Nanobody edits against an IS110-like transposase domain

The starting design was a 121-residue nanobody (VHH) modelled against a transposase IS110-like N-terminal domain-containing protein. All structures and binding changes described here are computational predictions, and none was observed experimentally. Residues are numbered sequentially along each sequence shown, not by an antibody scheme.

Target: MKYVGIDVHKKMCQAAVLDEDGELLDQIRFLNEKEEIKDFAMKLLTFRDDVKAVVESTGNLWIQIHDILEKFGFEVSLSNPGKTRLIAEAKNKTDKVDAKILARLLRADMLFTCYVPGEEIRNRREFLRHRLNLVKMRTMVKNRIHSLLDKYTLRSPHNSWTKKWVA

Starting nanobody: QVQLQESGGGLVQAGGSLRLSCAASGRTIRNFVMGWYRQAPGKERELVATIIIDDEPFYADSVRGRFTIARDNAKNTVYLQMNSLNPEDTAVYYCNAPRAASRDGEKRNYWGQGTQVTVSS

Co-folded model of the target and the binder:
């Protein structure tokens, strides 16, 4: 079993690879871009052992690397930054969490991880949120039109949004 | 409980072609990462080609442009078409399903028994 901690930033990723005895085997820096992440995934496939990986980042910077590594068949967890910092402060006497600390905590089974819905589910949720926002905007526009019509006493006896009235 | 069986190896002259097949049983390979590795005598096993979940292929530099990996989900089989073979391609070729999910949901690394490819000069 190899343990991989991945610290994701806007432009760069840093990874640390530990063996099952906790010895540092490699440290890899690469750009947070599709082709560089694919090259990193190919390096992980060269290990004969199973690989366990964890990613930490701020905001949504983890999405691209997570989704690419998942397509390569790797099981990738997303660490909780707040809880991971608390554990790192208690165990390593530091408030800085880097790729090596992530890998060590992953190996020790000391991480709290976040649920990550699959890419399709995430895309469907985003689409539904956007659709709900558009419905909300439509309602606000309708209410504004009704308010203007009431002010000038132009209210139709039909539904104001029907084609009959507006035409 | 994934089982992988390679076939299609043999002896071929330099410049020739072979097509390796890896028949999978026990589970469909549709959503699996599948790969071909090779091991020459006295050397470490090395990655040759992989095909990921969305069927995008990746190749080692030594085989790029000469080898093609493809998946046939209807036959539950992965192929490695090897063209322009040279003696350095002589090795045992292994089919691999890294981190394939078993029926109990646990991901496991499955290997075939291997097929010998020998390229004579």

The nanobody lay across two target helices, one bearing K38, M42 and L45 and the other K71 and F72. Binder V33, L47, T50, I52 and F58 covered this largely nonpolar patch. In CDR2, I53 formed a backbone hydrogen bond with target K71, while D54 and E56 made salt bridges to target K71 and K38. Framework Y37 bonded to the backbone of target L45, and framework E44 paired with target R48. From CDR3, R99 paired with target E75 and N109 bonded to the backbone of target R48. Each mutant was built from and compared with the incumbent, the best design up to that point.

1. P98R gave a large predicted gain. The CDR3 proline had made no steady contact, whereas the arginine lay against target L45, G73 and F74 and hydrogen-bonded to the backbone of target F47. Arginine may suit this site because its long aliphatic stem can cover nonpolar surface while its tip reaches a backbone carbonyl. The pose also shifted, bringing binder A100 onto target G73, binder W111 onto target R48, and binder R108 into a salt bridge with target E75. This mutant became the incumbent.

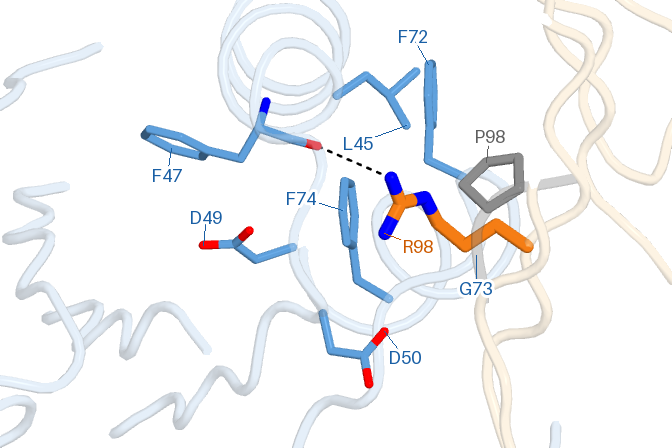
P98R near target L45, F47, G73 and F74, with the old side chain in gray, the new one in orange and target residues in blue. Throughout, dashed lines are the polar contacts of just the one model drawn; the text goes by what most predictions agree on, which may be fewer bonds.

2. I52V + R98Q was predicted to weaken binding. In CDR2, valine kept the isoleucine's contacts with target K71 and F72. Glutamine bonded to the backbone of target F72 and G73 but gave up the arginine's packing and its bond to target F47, and binder A100, R108 and N109 lost contacts too. The shorter reach at position 98 was a plausible cause, although the edits were not separated.

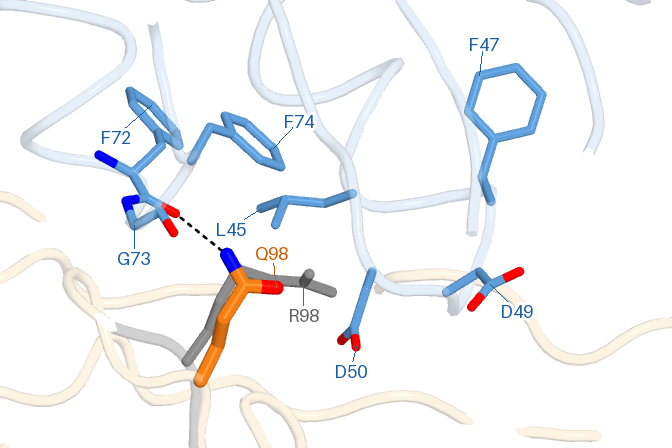
R98Q with target L45, F47, F72, G73 and F74.

3. R108N left predicted affinity essentially unchanged, and the incumbent was retained. The CDR3 salt bridge to target E75 disappeared, the asparagine only grazed target D50, and binder R98 and A100 came away from target G73. The salt bridge therefore seemed dispensable, as exposed ion pairs often are.

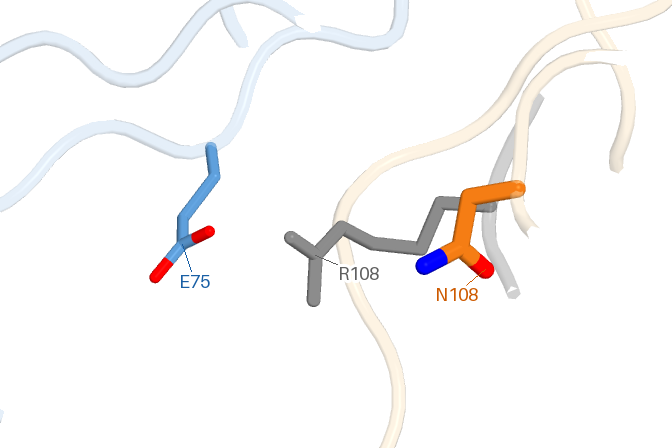
R108N with target E75.

4. With R98F, predicted affinity decreased. The ring still rested on target G73 and F74, but it missed target L45 and could not donate a hydrogen bond to target F47. A new contact between binder Y37 and target R48 did not compensate. Nonpolar bulk alone appeared to be a poor substitute for arginine's reach and polar tip.

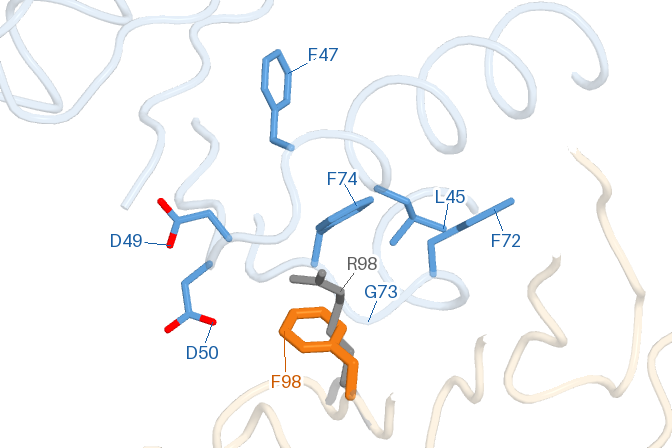
R98F with target L45, F47, G73 and F74.

5. D54W produced a predicted loss. Tryptophan leaned on target K71 where aspartate had formed a salt bridge, and neighbouring binder I53 lost both its packing and its backbone bond to that lysine. The small acid probably helped hold CDR2 against the end of the target helix.

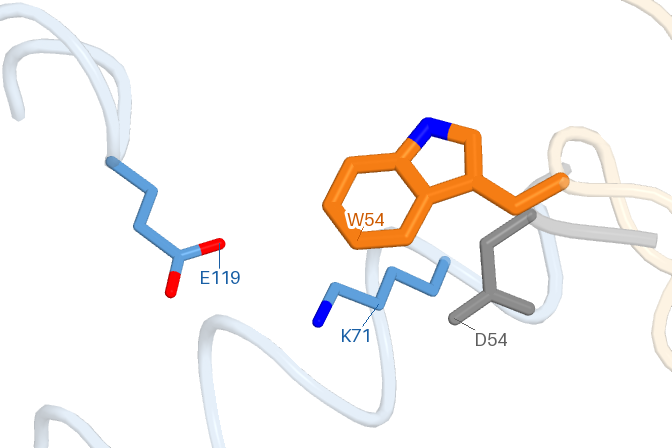
D54W with target K71 and E119.

6. I52T + N109P scored below the incumbent. Threonine still touched target K71 and F72, but binder I53 lost its hold on target K71 and binder A100 left target G73. Proline, which has no hydrogen-bond donor, replaced the asparagine's bonds to target R48 and D50 with packing against target D49. New contacts from binder A101, R103 and K107 to target E70, Y115 and E75, respectively, did not offset these changes, and the loss could not be assigned to either edit.

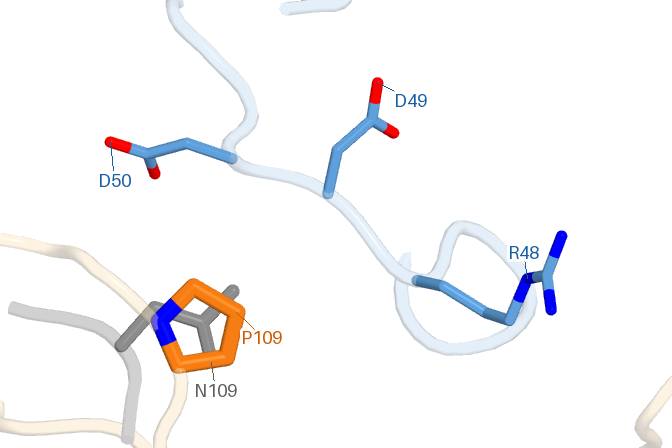
N109P with target R48, D49 and D50.

7. For I53R + R98T, the model predicted weaker binding. Arginine at position 53 only brushed target E70 and K71, without the former backbone bond. Threonine at position 98 scarcely reached target G73, and binder N109 and W111 both released target R48. Either disrupted site could have explained the decrease.

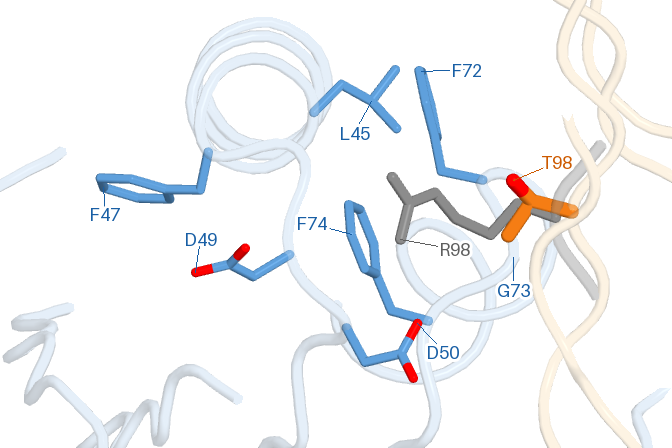
R98T with target L45, F47, G73 and F74.

8. I53T + A101Y was predicted to strengthen binding. Threonine preserved the backbone-to-backbone bond with target K71 and added a further hydrogen bond to that residue's backbone. In CDR3, where alanine had made no steady contact, tyrosine lay along target E70 and hydrogen-bonded to it. Both edits placed hydroxyl groups at the polar end of a helix, so either or both may have contributed. The pair was carried forward alongside P98R.

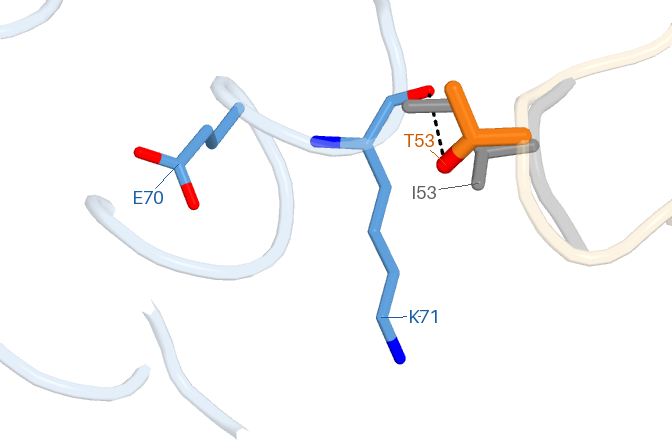
I53T with target E70 and K71.

9. F58I + R99G + Y101L led to a predicted loss. Isoleucine kept target M42 and F72 but no longer reached target K38, and leucine, lacking a hydroxyl, made only marginal contact with target E70. Position 99 hardly touched target G73 before or after, yet adjacent binder A100 lost its backbone bond to that glycine. Smaller side chains and a more flexible loop may both have mattered.

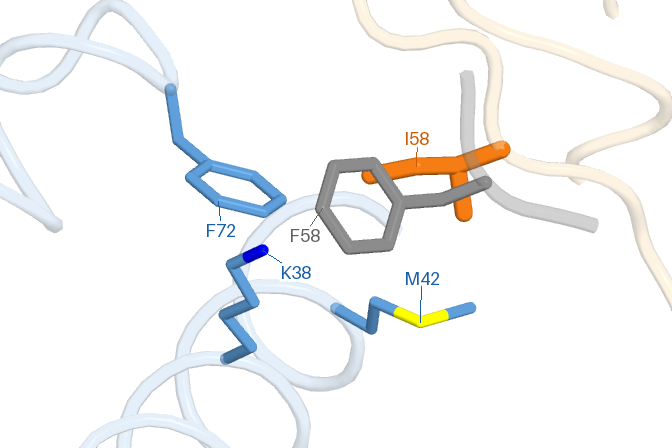
F58I with target K38, M42 and F72.

10. Predicted affinity fell sharply with D54L + A100R + Y101W. Leucine abandoned target K71, and tryptophan made no steady contact in place of the tyrosine's bond to target E70. Arginine at position 100 formed a salt bridge with target E70 but lacked the alanine's backbone bond to target G73. Binder R98 also lost target G73 and F74, and binder N109 lost its bond to target D49. One new ion pair apparently could not replace so much of the existing fit.

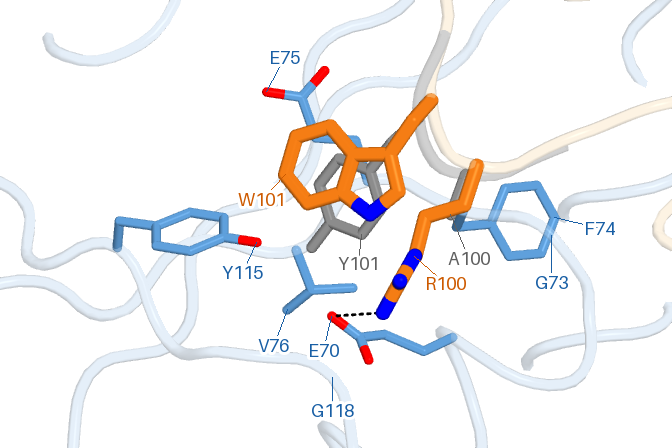
A100R + Y101W with target E70, G73, F74, E75 and V76.

11. R99I + N109P scored far below the incumbent. Position 99 remained at the fringe of target G73. Proline gave up the asparagine's hydrogen bonds to target R48, D49 and D50 and barely met that loop. Farther away, binder T53 lost its bonds to target K71 and binder R98 left target L45. This suggested a broad disturbance of the fit, though not which edit caused it.

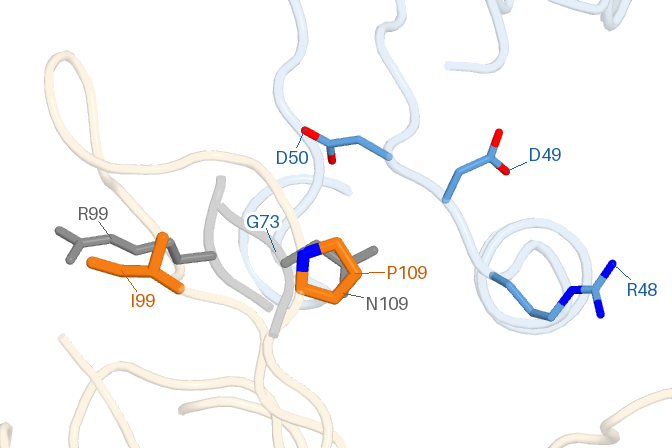
R99I + N109P with target R48, D49, D50 and G73.

12. A100L decreased predicted affinity. Leucine touched target E70, F74 and E75, but the backbone bond to target G73 was lost, as were contacts of binder Y37, R98 and N109 with target L45, F74 and D49, respectively. A small side chain here probably let the CDR3 backbone approach the target glycine closely.

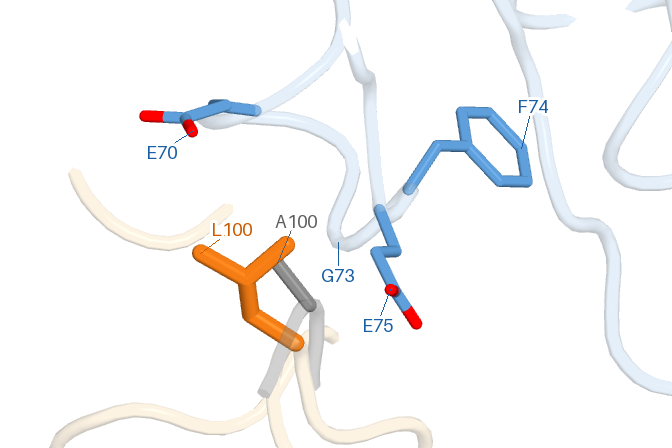
A100L with target E70, G73, F74 and E75.

13. A predicted loss followed T53P + D54E. Proline, with neither a backbone NH nor a hydroxyl, made none of the threonine's bonds to target K71. Glutamate touched that lysine without forming the salt bridge, despite keeping the negative charge. Binder R98 and A100 also lost hydrogen bonds to the target backbone. Precise geometry in this CDR2 turn appeared to matter as well as charge.

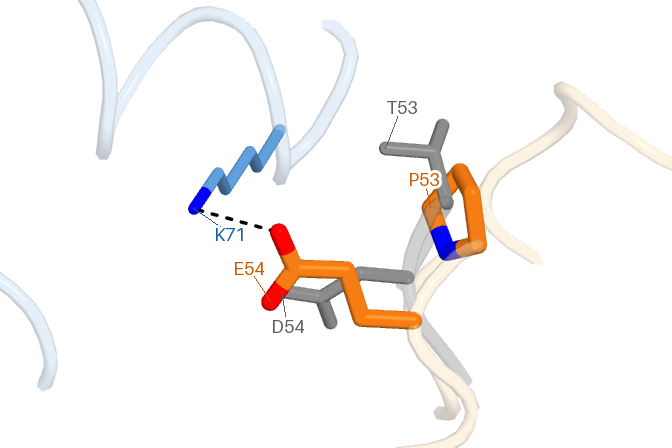
T53P + D54E with target K71.

14. Y59F + A100M + Y101W was predicted to bind less well. Position 59 in CDR2 stayed peripheral to target M42. Methionine spread over target E70, G73 and F74 without the alanine's backbone bond, and tryptophan again found no steady partner. Binder R98 left target G73 and F74, and binder Y37 lost its packing against target L45. The pattern was consistent with crowding at position 100, although three edits came together.

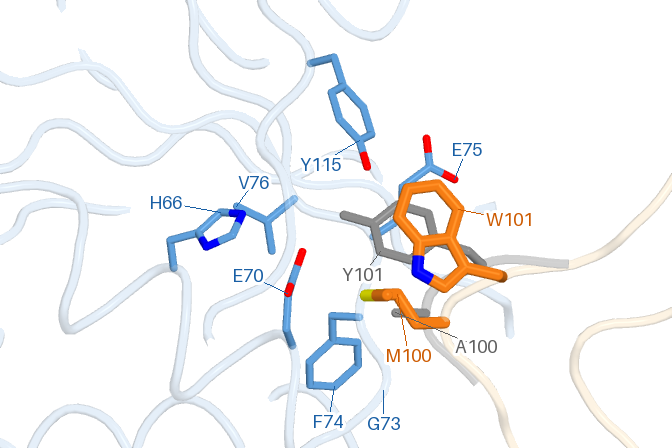
A100M + Y101W with target E70, G73, F74, E75 and V76.

15. I52Y + R98H caused a large predicted loss. The model could not place the mutant reliably, so no new contacts could be read. Rings had replaced both the isoleucine against target K71 and F72 and the arginine that reached the backbone of target F47 and D49. Poor fit at either site was possible but unconfirmed.

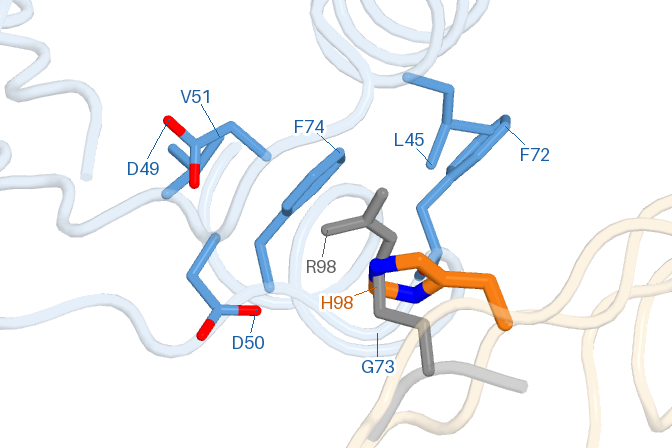
R98H with target L45, D49, F72, G73 and F74.

16. With V33A + R108N + N109P, predicted affinity increased. Alanine in CDR1 kept target F72 while releasing target G73. Asparagine at position 108 gave up the salt bridge to target E75, removed a positive charge from near target K52, and hydrogen-bonded to target D50, while proline settled against target D49. Binder Y37, E44 and R45 gained packing, a salt bridge and a backbone hydrogen bond, respectively, with target R48, and a like-charge clash between binder R45 and target R48 disappeared. Binder Y37 lost its packing on target L45, and binder T53 lost a bond to target K71. Because R108N had been neutral alone and N109P had appeared in two losses, the gain probably depended on the combination. All three edits were kept.

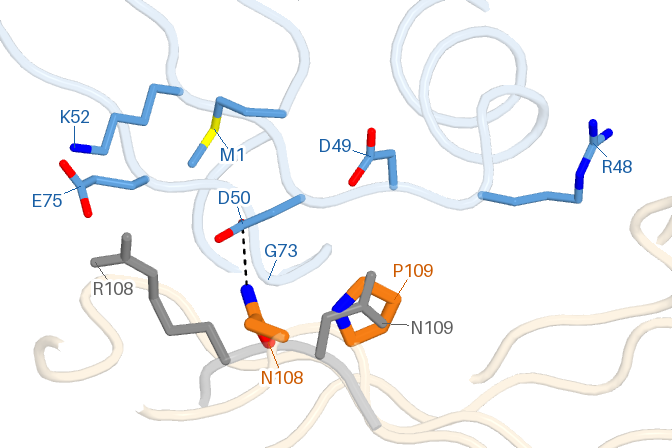
R108N + N109P with target R48, D49, D50, K52 and E75.

17. R98W was predicted to weaken binding greatly. The arginine had contacted target L45, G73 and F74 and bonded to the backbone of target D49, whereas the mutant had no dependable pose to inspect. A broad, rigid indole may have been unable to follow the path of the slender arginine.

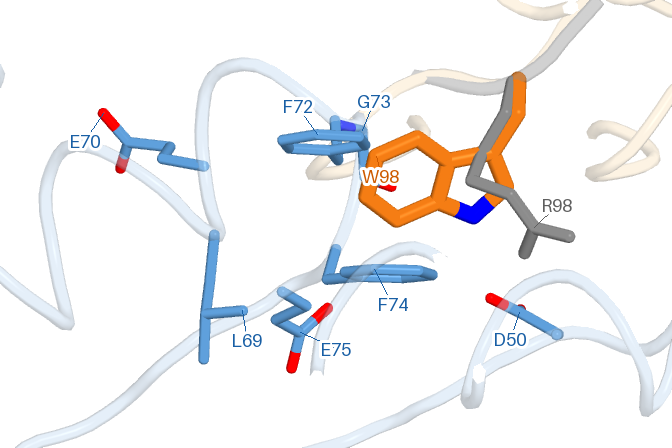
R98W laid onto the earlier design's pose, with target E70, F72, G73, F74 and E75.

The best design overall was mutant 16, which carried V33A + I53T + P98R + A101Y + R108N + N109P. Its interface was modelled with confidence, and it showed a large predicted gain over the start.

Final nanobody: QVQLQESGGGLVQAGGSLRLSCAASGRTIRNFAMGWYRQAPGKERELVATIITDDEPFYADSVRGRFTIARDNAKNTVYLQMNSLNPEDTAVYYCNARRAYSRDGEKNPYWGQGTQVTVSS

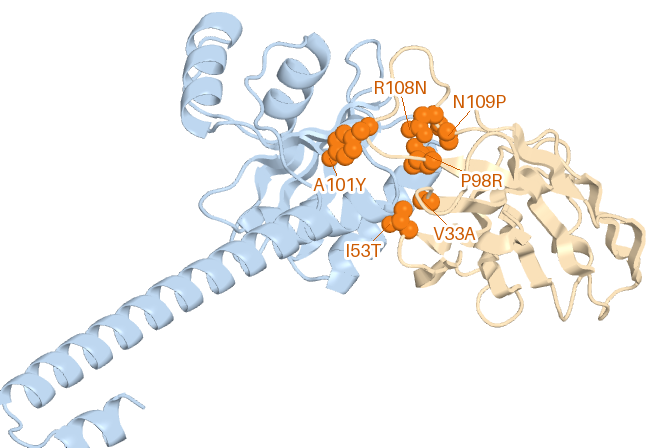
The whole final complex, with the target in pale blue, the binder in pale orange and side chains that differ from the start as orange spheres.

The predictions favored, most clearly, arginine at binder position 98, lying across target L45, G73 and F74 with its tip bonded to the target backbone. Phenylalanine and tryptophan were poorer there, and no mutant with glutamine, threonine or histidine matched it. They also favored a small alanine at binder position 100, backbone-bonded to target G73, and tyrosine at 101 against target E70, the latter introduced together with T53. At target K71, the preferred arrangement was a backbone bond from binder position 53 and a salt bridge from the short acid D54.

Binder L47, T50, I52 and F58 covered the patch of target M42, L45 and F72, though their individual importance was not isolated. The target R48–D50 loop was best engaged by framework Y37, E44, R45 and W111 together with binder N108 and P109, a pair favored only in combination with A33. The predictions argued against bulk at binder position 100, rings at 98, and nonpolar replacements for D54. Mutants with proline or arginine at 53, or leucine or tryptophan at 101, also fared poorly, though always alongside other edits. New side-chain contacts seldom made up for a lost hydrogen bond to the backbone of target K71 or G73.